Biochemist: The target is the phosphocarrier protein HPr from Paenibacillus: MLKRSYTLLDPDGLHARPANELVYTAGRYLDCALFAEFDGRRVTLHSILGFLTLTARQGGVLTVTADGPNEIEALDALQAVIEREGIGQLIEAS

The starting antibody Fv, numbered sequentially along each chain, is: VH: QVQLQQSGPELVKPGASVKISCKASGYTFTSYLMNWVKQRPGQGLEWIGRIYPEDGETNYSEKFKGKATLTADKSSSTAYMHLSSLTSVDSAVYFCARSGSRGPRNSNFAYWGQGTSVTVSS VL: DILLTQSPAILSVSPGERVSLSCRASQSIRYKLHWYQQRTNGSPRPLIKYQSLLASGIPSRFSGSGSGTDFTLNINSVESEDIADYFCQQSKSDTATFGAGTKLELK

The predicted pose of the binder on its target:
């Protein structure tokens, strides 16, 4: 099980368009358990409806968890979307 | 903690070249853009260009093409800027600055070096 | 290149005053506008990123607003340590640009 955390950048929060990009990307890794967490709420990344319930906002921390086959590849793919779409900035462990 | 340590001040004659270093620590050097910024005394900030150390790819402001050359040494986690054919308008403080976002896309500049003063004596 | 126009160039204020600094872009940059504080002889300090997100360690008297082409940095009660130059920077384009800056000084 691996985690990566991001500071959310969009002043309008995590709305439907960026959410769809993440859920679509997660769909390439259906045999990997993928979750998003915000403000203590945790939802599967395999469901757009569940994901939108997070009501994530700018400056908050979105944590992505991967547990299962290809978990590193899944996290890398999700990170590329988060950074390409300007959704968030990775919080470096250190 | 992220730190960017720049080389010391340079005093040079017109027509000379200088090479300024920016040694990075506290993060994965190859994963973030390194930007370079010029500031003449009492004036604003000018973006010179940036390098992605992972693959060495550069992008320059048009104004600085032919003046500045950016390189990076992965093994020492050090970015370099070479300035050629110096004249009085090149007298300035030069900063390195790391992007806030990982990868090759532009972002805010999250961490800054202390600056390197270059003085071209005429 | 995307031009950023900051106004005013110089702003003289008394301690405790509310101030607003303007940055206008020559074309829409959505929310990809960032602010920096630079004290005399210092390096630029990240202040606000992505329009309105406070950088780490920045006090809450600072805030950012605006979108598209018009952006504002607010200081709701100026303190003496806020005397500095303030610059905006955009990250929408492949070529970053800065505004010319606003110098904040005490009366």
């Amino acid at each position: 099980m691996l985690k990566r955390s991001y500071t959310l950048l969009d002043p309008d929060g995590l709305h439907a368009r960026p959410a769809n990009e993440l859920v679509y990307t997660a769909g390439r890794y259906l045999d990997c358990a993928l979750f998003a967490e915000f403000d203590g709420r945790r939802v599967t990344l395999h469901s757009i409806l569940g994901f939108l319930t997070l009501t994530a906002r700018q400056g908050g921390v979105l944590t992505v968890t991967a547990d299962g086959p290809n978990e590193i590849e899944a996290l890398d793919a999700l990170q590329a979307v988060i950074e390409r779409e300007g959704i968030g900035q990775l919080i470096e462990a250190s | 903690q992220v730190q960017l340590q720049q080389s010391g001040p340079e005093l040079v004659k017109p027509g000379a070249s200088v090479k300024i270093s920016c040694k990075a620590s506290g993060y994965t050097f190859t994963s973030y853009l390194m930007n370079w910024v010029k500031q003449r005394p009492g004036q604003g900030l000018e973006w010179i260009g940036r390098i992605y150390p992972e693959d060495g790819e550069t992008n320059y402001s048009e104004k600085f093409k032919g003046k500045a050359t950016l390189t990076a040494d992965k093994s020492s986690s050090t970015a370099y800027m070479h300035l050629s054919s110096l004249t009085s308008v090149d007298s300035a403080v030069y900063f390195c600055a790391r992007s806030g976002s990982r990868g090759p896309r532009n972002s805010n500049f999250a961490y800054w070096g202390q600056g390197t003063s270059v003085t071209v004596s005429s | 290149d995307i031009l950023l126009t900051q106004s005013p160039a110089i702003l003289s204020v008394s301690p405790g005053e509310r101030v607003s600094l303007s940055c206008r872009a020559s074309q829409s940059i959505r929310y990809k506008l960032h602010w920096y504080q630079q004290r005399t002889n210092g390096s630029p300090r990240p202040l606000i990123k992505y329009q309105s997100l406070l950088a780490s360690g920045i006090p809450s008297r600072f805030s950012g607003s605006g979108s598209g082409t018009d952006f504002t940095l607010n200081i709701n009660s100026v303190e003496s340590e806020d005397i500095a130059d303030y610059f905006c920077q955009q990250s929408k384009s492949d070529t970053a640009t800065f505004g010319a800056g606003t110098k904040l000084e005490l009366k």

Structural biologist: Every structure and every effect on binding here is computed rather than measured.

Biochemist: Is the first trial, heavy Arg102Lys + Ser107Tyr, neutral for binding?

Structural biologist: No, it is predicted to be very detrimental. In CDR-H3, Arg102 rests against target Leu90 and Ser107 grazes target Gln89. The variant cannot be placed reliably, so its contacts are unknown and neither mutation can be singled out.

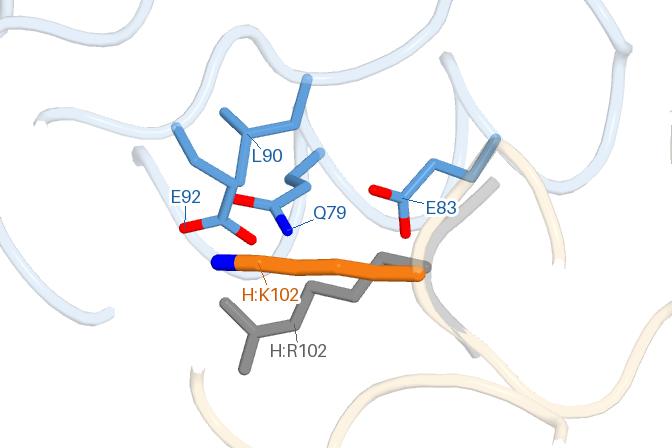
Heavy Arg102Lys overlaid on the earlier pose, with the old side chain gray, the new one orange and target Gln79, Glu83, Leu90 and Glu92 blue. Each close-up shows one of several predicted models, with close polar atoms joined by dashes; the discussion ignores those that don't recur across predictions.

Biochemist: Where does heavy Leu33Ala + Gly103Tyr + light Lys92Glu stand relative to the start?

Structural biologist: Ahead in predicted binding, so it becomes the current lead. Heavy Gly103 has no stable contact, whereas tyrosine lies against Ala80, Glu83 and Arg84 on a target helix. Heavy Arg102 also gains a backbone hydrogen bond to target Glu83. Covering the helix plausibly helps, though the other mutations may contribute without steadily touching the target.

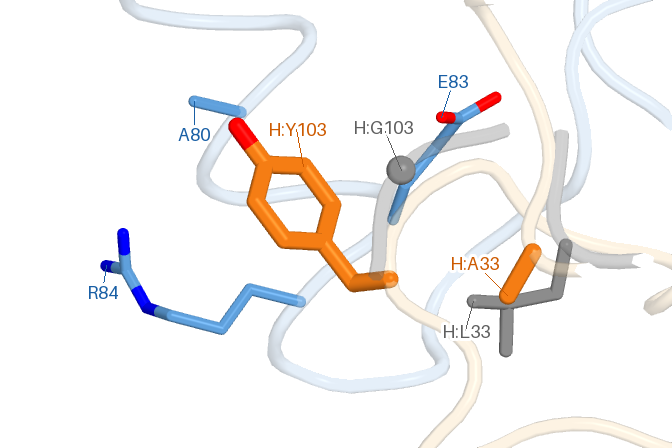
Heavy Gly103Tyr and Leu33Ala, with target Ala80, Glu83 and Arg84.

Biochemist: Could heavy Ser101His + Tyr103Met + light Tyr50His weaken the interaction?

Structural biologist: Yes, a severe weakening is predicted. In the lead, heavy Ser101 hydrogen-bonds to target Gln89, heavy Tyr103 covers the helix, and light Tyr50 meets target Leu9 and Gln58. Disturbing them together may explain why no dependable complex emerges.

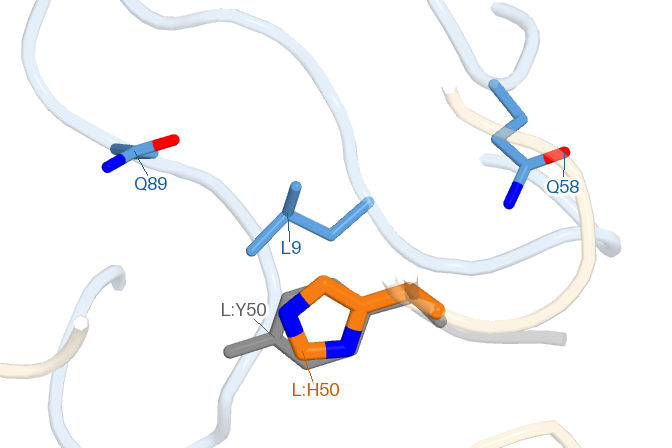
Light Tyr50His, with target Leu9, Gln58 and Gln89.

Biochemist: Is heavy Ser101Gly + light Leu53Asn a stronger or weaker binder than the current lead?

Structural biologist: Much weaker in the prediction, with an uncertain placement. Glycine lacks serine's hydroxyl, a likely partner for target Gln89, while asparagine puts a polar amide where leucine fits against target Gln58 and Gly59. Either could be costly.

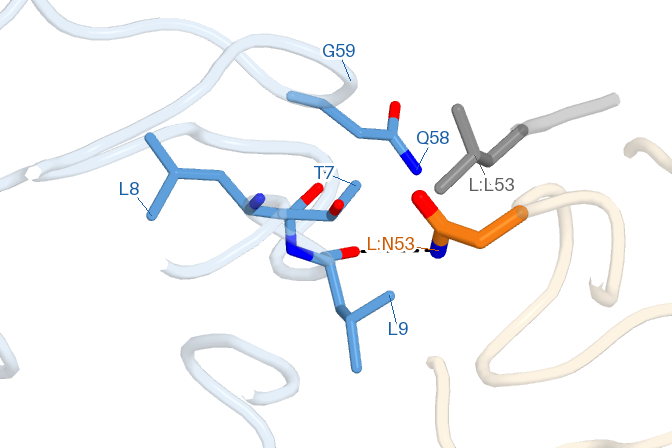
Light Leu53Asn, with target Leu9, Gln58 and Gly59.

Biochemist: Which way does affinity move with heavy Asn106Gln + light Leu53Asn?

Structural biologist: Sharply downward, as modelled, with no trustworthy structure. Heavy Asn106 has no lasting target contact in this lead, so suspicion falls on losing the leucine's packing, although a change in CDR-H3 shape is also possible.

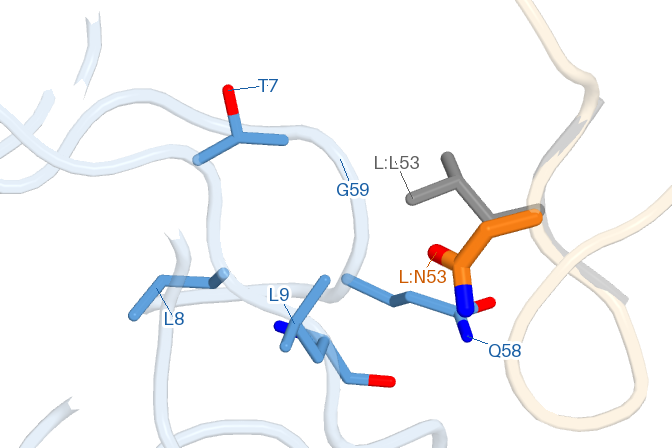
Light Leu53Asn overlaid on the earlier pose, with target Leu9, Gln58 and Gly59.

Biochemist: Is light Arg30Glu + Tyr50Asp a neutral change?

Structural biologist: No, it is computed to be highly detrimental. Light Arg30 sits near target Arg17, so reversing its charge might relieve repulsion. But aspartate replaces the ring lying on target Leu9 with a charge, probably a poor match for that hydrophobic side chain. The new contacts are unresolved.

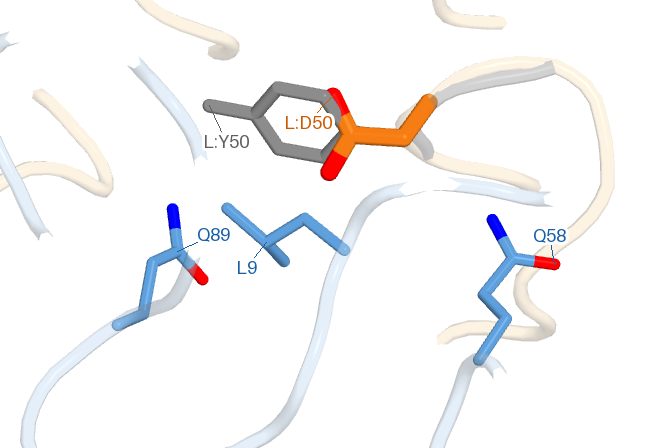
Light Tyr50Asp overlaid on the earlier pose, with target Leu9, Gln58 and Gln89.

Biochemist: Where does light Tyr31Gln + Leu53His stand against the current lead?

Structural biologist: Far behind in predicted binding. Tyr31, in CDR-L1, lies against target Asp10 and Pro11 and hydrogen-bonds to the backbone of target Gly86. Glutamine lacks its broad ring, and histidine may fit poorly against target Gln58 and Gly59, but the variant's geometry is too uncertain to tell.

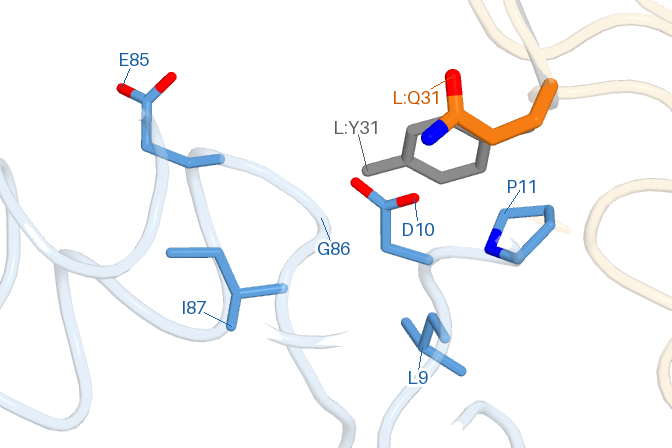
Light Tyr31Gln overlaid on the earlier pose, with target Asp10, Pro11 and Gly86.

Biochemist: Could heavy Tyr52Asp + Glu57Asp weaken the interaction?

Structural biologist: Unlikely; it is expected to strengthen it, and both mutations are carried forward. Neither CDR-H2 position steadily touches the target before or after. Elsewhere, heavy Arg98 gains a salt bridge to target Glu92, the heavy Gly100 backbone bonds to target Gln89, and light Tyr31 reaches target Leu9. The benefit appears indirect.

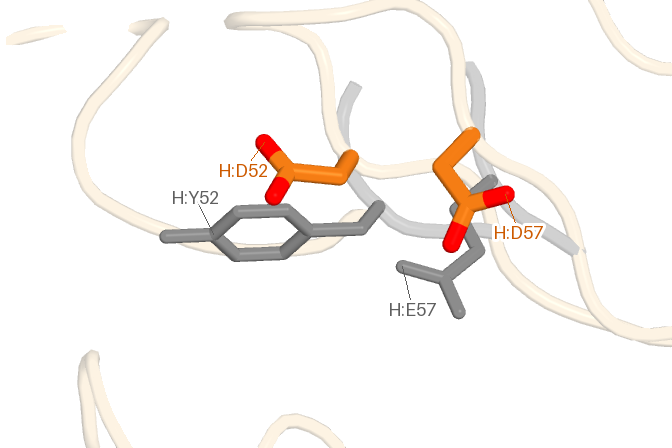
Heavy Tyr52Asp and Glu57Asp, with no target residue close enough to draw.

Biochemist: Does heavy Asn108Thr + light Tyr31Phe make a stronger or weaker binder?

Structural biologist: A far weaker one, by prediction. Threonine loses asparagine's hydrogen bond to target Gln89. Phenylalanine stays on target Asp10 and Pro11 but leaves Leu9 and, lacking a hydroxyl, loses the bond to Gly86. Heavy Arg98, Ser101 and Arg102 lose polar contacts too, suggesting that these modest substitutions unsettle a wider network.

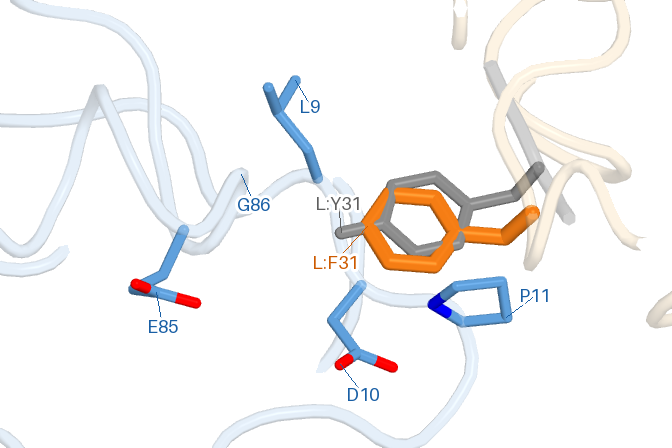
Light Tyr31Phe, with target Leu9, Asp10, Pro11 and Gly86.

Biochemist: Which direction does affinity take with heavy Arg98Tyr + light Leu53Arg?

Structural biologist: Steeply downward in the calculation, which finds no convincing arrangement. Tyrosine cannot keep the salt bridge to target Glu92, and a long, charged arginine may not suit leucine's place against target Leu9 and Gln58.

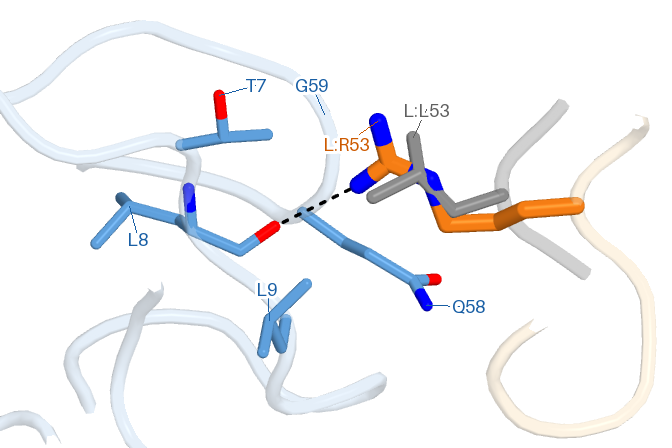
Light Leu53Arg, with target Leu9, Gln58 and Gly59.

Biochemist: Is heavy Asp57Glu + Tyr103Gly neutral for binding?

Structural biologist: No, these reversions are predicted to be very harmful. Position 57 makes no stable contact either way, but glycine gives up tyrosine's packing against target Ala80 and Arg84 and the backbone bond to Glu83. The contacts gained by heavy Arg98 and Gly100 also vanish. That supports a role for Tyr103 without isolating it.

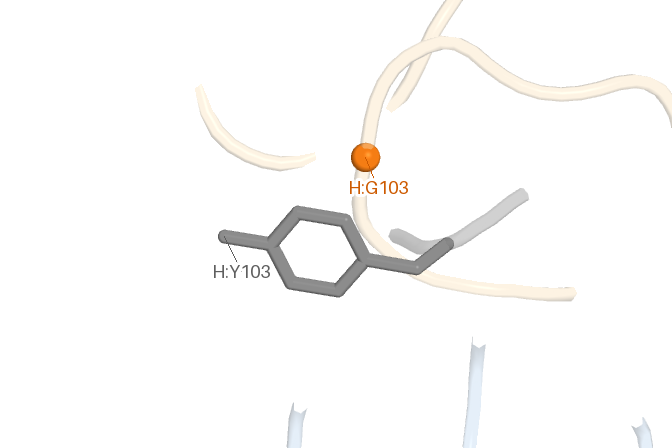
Heavy Tyr103Gly, with the old binder overlaid on the new pose and no target residue close enough to draw.

Biochemist: Where does heavy Arg102Glu + light Leu53Asn stand relative to the current lead?

Structural biologist: Far behind, as modelled, and without a clear binding mode. The backbone of heavy Arg102 bonds to target Glu83, so glutamate could bring like charges together. However, every trial containing light Leu53Asn has fared badly, so repulsion need not be the cause.

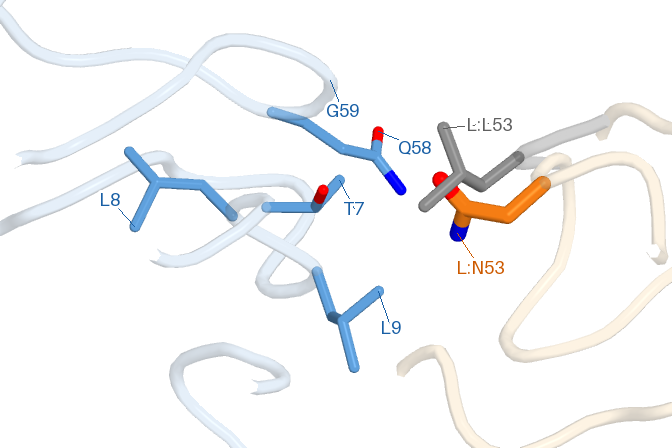
Light Leu53Asn, with target Leu9, Gln58 and Gly59.

Biochemist: Could heavy Phe109Met + light Ile29Val weaken binding?

Structural biologist: Unlikely; binding is predicted to improve, and this becomes the current lead. Neither position has a stable target contact before or after, yet the interface rearranges. Heavy Thr28 hydrogen-bonds to target Glu92, heavy Ser101 settles against target Glu83, and heavy Asn106 bonds to that residue's backbone. Heavy Arg98 loses its salt bridge, and heavy Gly100 and Ser101 their bonds to target Gln89. Altered packing beneath the loops may be responsible.

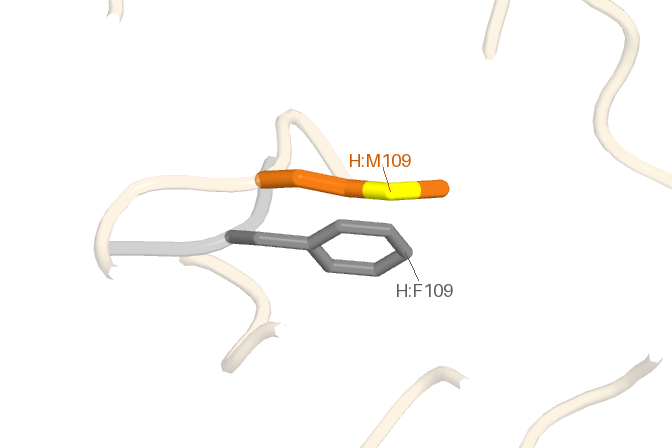
Heavy Phe109Met, with no target residue close enough to draw.

Biochemist: Is heavy Tyr32Arg + Ser101Leu stronger or weaker than that lead?

Structural biologist: Much weaker, the prediction says. Arginine trades tyrosine's packing and hydrogen bond with target Glu92 for a salt bridge, and leucine touches target Leu9 and Gln89 as well as Glu83. Heavy Gly100 regains its bond, but heavy Thr28 loses target Glu92 and heavy Asn106 loses target Glu83. The new contacts apparently do not repay those displaced.

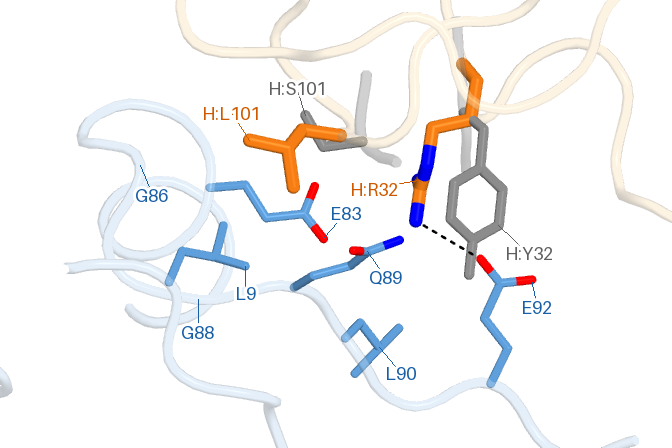
Heavy Ser101Leu and Tyr32Arg, with target Leu9, Glu83, Gln89 and Glu92.

Biochemist: Which way does affinity go with heavy Thr28Ile + Asn106Tyr + light Tyr31Glu?

Structural biologist: Far downward in the model, with no reliable placement. Heavy Asn106 now hydrogen-bonds to target Gln89 and the backbones of Glu83 and Gly88, a niche that may not admit tyrosine. Isoleucine lacks threonine's hydroxyl for target Glu92, and glutamate would put negative charge beside target Asp10.

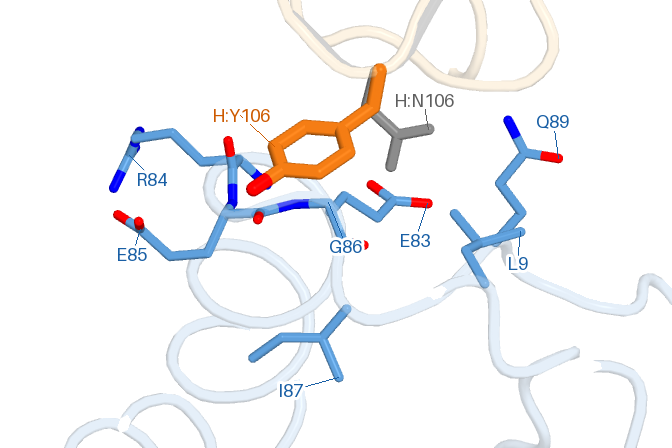
Heavy Asn106Tyr overlaid on the earlier pose, with target Glu83, Gly86 and Gln89.

Biochemist: Is heavy Ser101Asp + Asn106Val + light Tyr31Glu neutral?

Structural biologist: No, a large loss is predicted, and the new contacts cannot be read. Acidic side chains replace residues touching target Glu83 and Asp10, which could cause repulsion, while valine has no amide to sustain asparagine's hydrogen bonds.

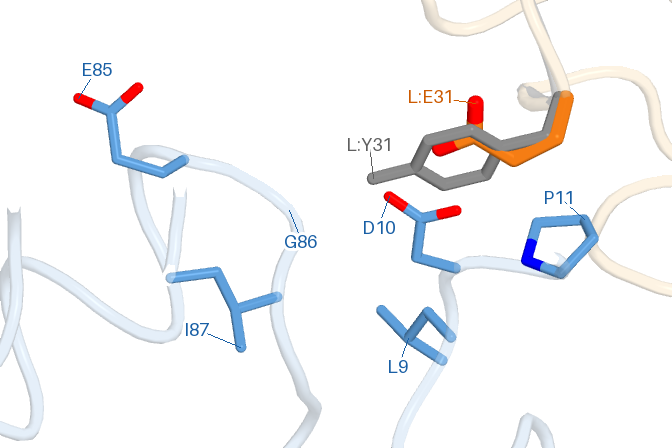
Light Tyr31Glu overlaid on the earlier pose, with target Leu9, Asp10, Pro11 and Gly86.

Biochemist: Where does heavy Thr28Asn + Asn106Leu stand against the current lead?

Structural biologist: Behind it in predicted binding. Position 28 loses target Glu92, and leucine touches target Leu9 and Glu83 without asparagine's hydrogen bonds. Heavy Arg98 and Gly100 recover their contacts, while heavy Ser101 leaves target Glu83 and light Leu53 leaves target Gly59. Similar size seems no substitute for polarity at 106, though the two mutations are not separated.

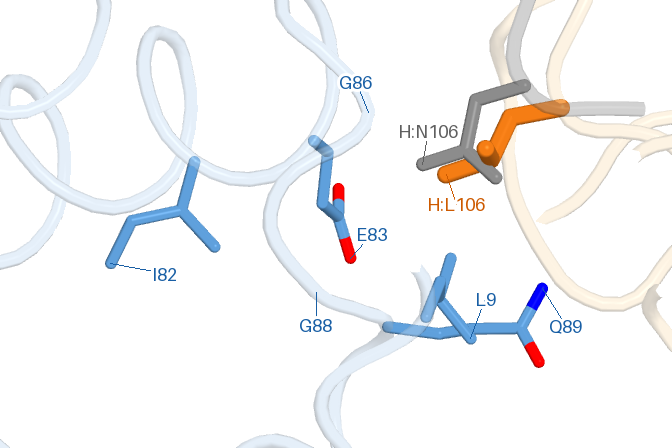
Heavy Asn106Leu, with target Leu9, Glu83, Gly88 and Gln89.

Biochemist: Which design is best overall?

Structural biologist: The one carrying heavy Leu33Ala + Tyr52Asp + Glu57Asp + Gly103Tyr + Phe109Met and light Ile29Val + Lys92Glu. It is predicted to bind far better than the start, with a confidently modelled interface: VH: QVQLQQSGPELVKPGASVKISCKASGYTFTSYAMNWVKQRPGQGLEWIGRIDPEDGDTNYSEKFKGKATLTADKSSSTAYMHLSSLTSVDSAVYFCARSGSRYPRNSNMAYWGQGTSVTVSS VL: DILLTQSPAILSVSPGERVSLSCRASQSVRYKLHWYQQRTNGSPRPLIKYQSLLASGIPSRFSGSGSGTDFTLNINSVESEDIADYFCQQSESDTATFGAGTKLELK

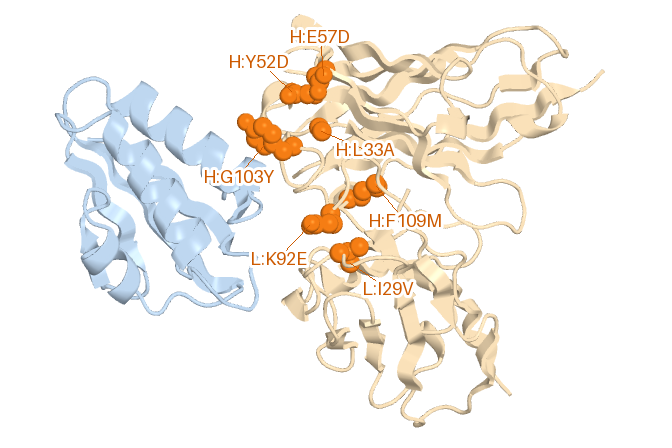
The final complex, with the target pale blue, the binder pale orange and side chains that differ from the start as orange spheres.

Biochemist: What does this target want from a binder?

Structural biologist: Mutations always come in groups here, so individual preferences are inferences. On the light chain, the predictions favor tyrosines at 31 and 50 around the target's Leu9 to Pro11 loop, with Tyr31 also bonding to target Gly86, and leucine at 53 against target Gln58 and Gly59.

On the heavy chain, they favor tyrosine at 103 over the target helix, a small serine at 101, and asparagines at 106 and 108 for hydrogen bonds around target Gln89. Hydroxyl-bearing Thr28 and Tyr32 suit target Glu92, and Arg102 is best left in place.

They disfavor polar or charged replacements for the light chain's packing residues, acids beside target Asp10 or Glu83, and trading hydrogen bonds for hydrophobic bulk. Every predicted gain comes from changing positions that had no stable target contact, which favors keeping the contact residues and varying those around them.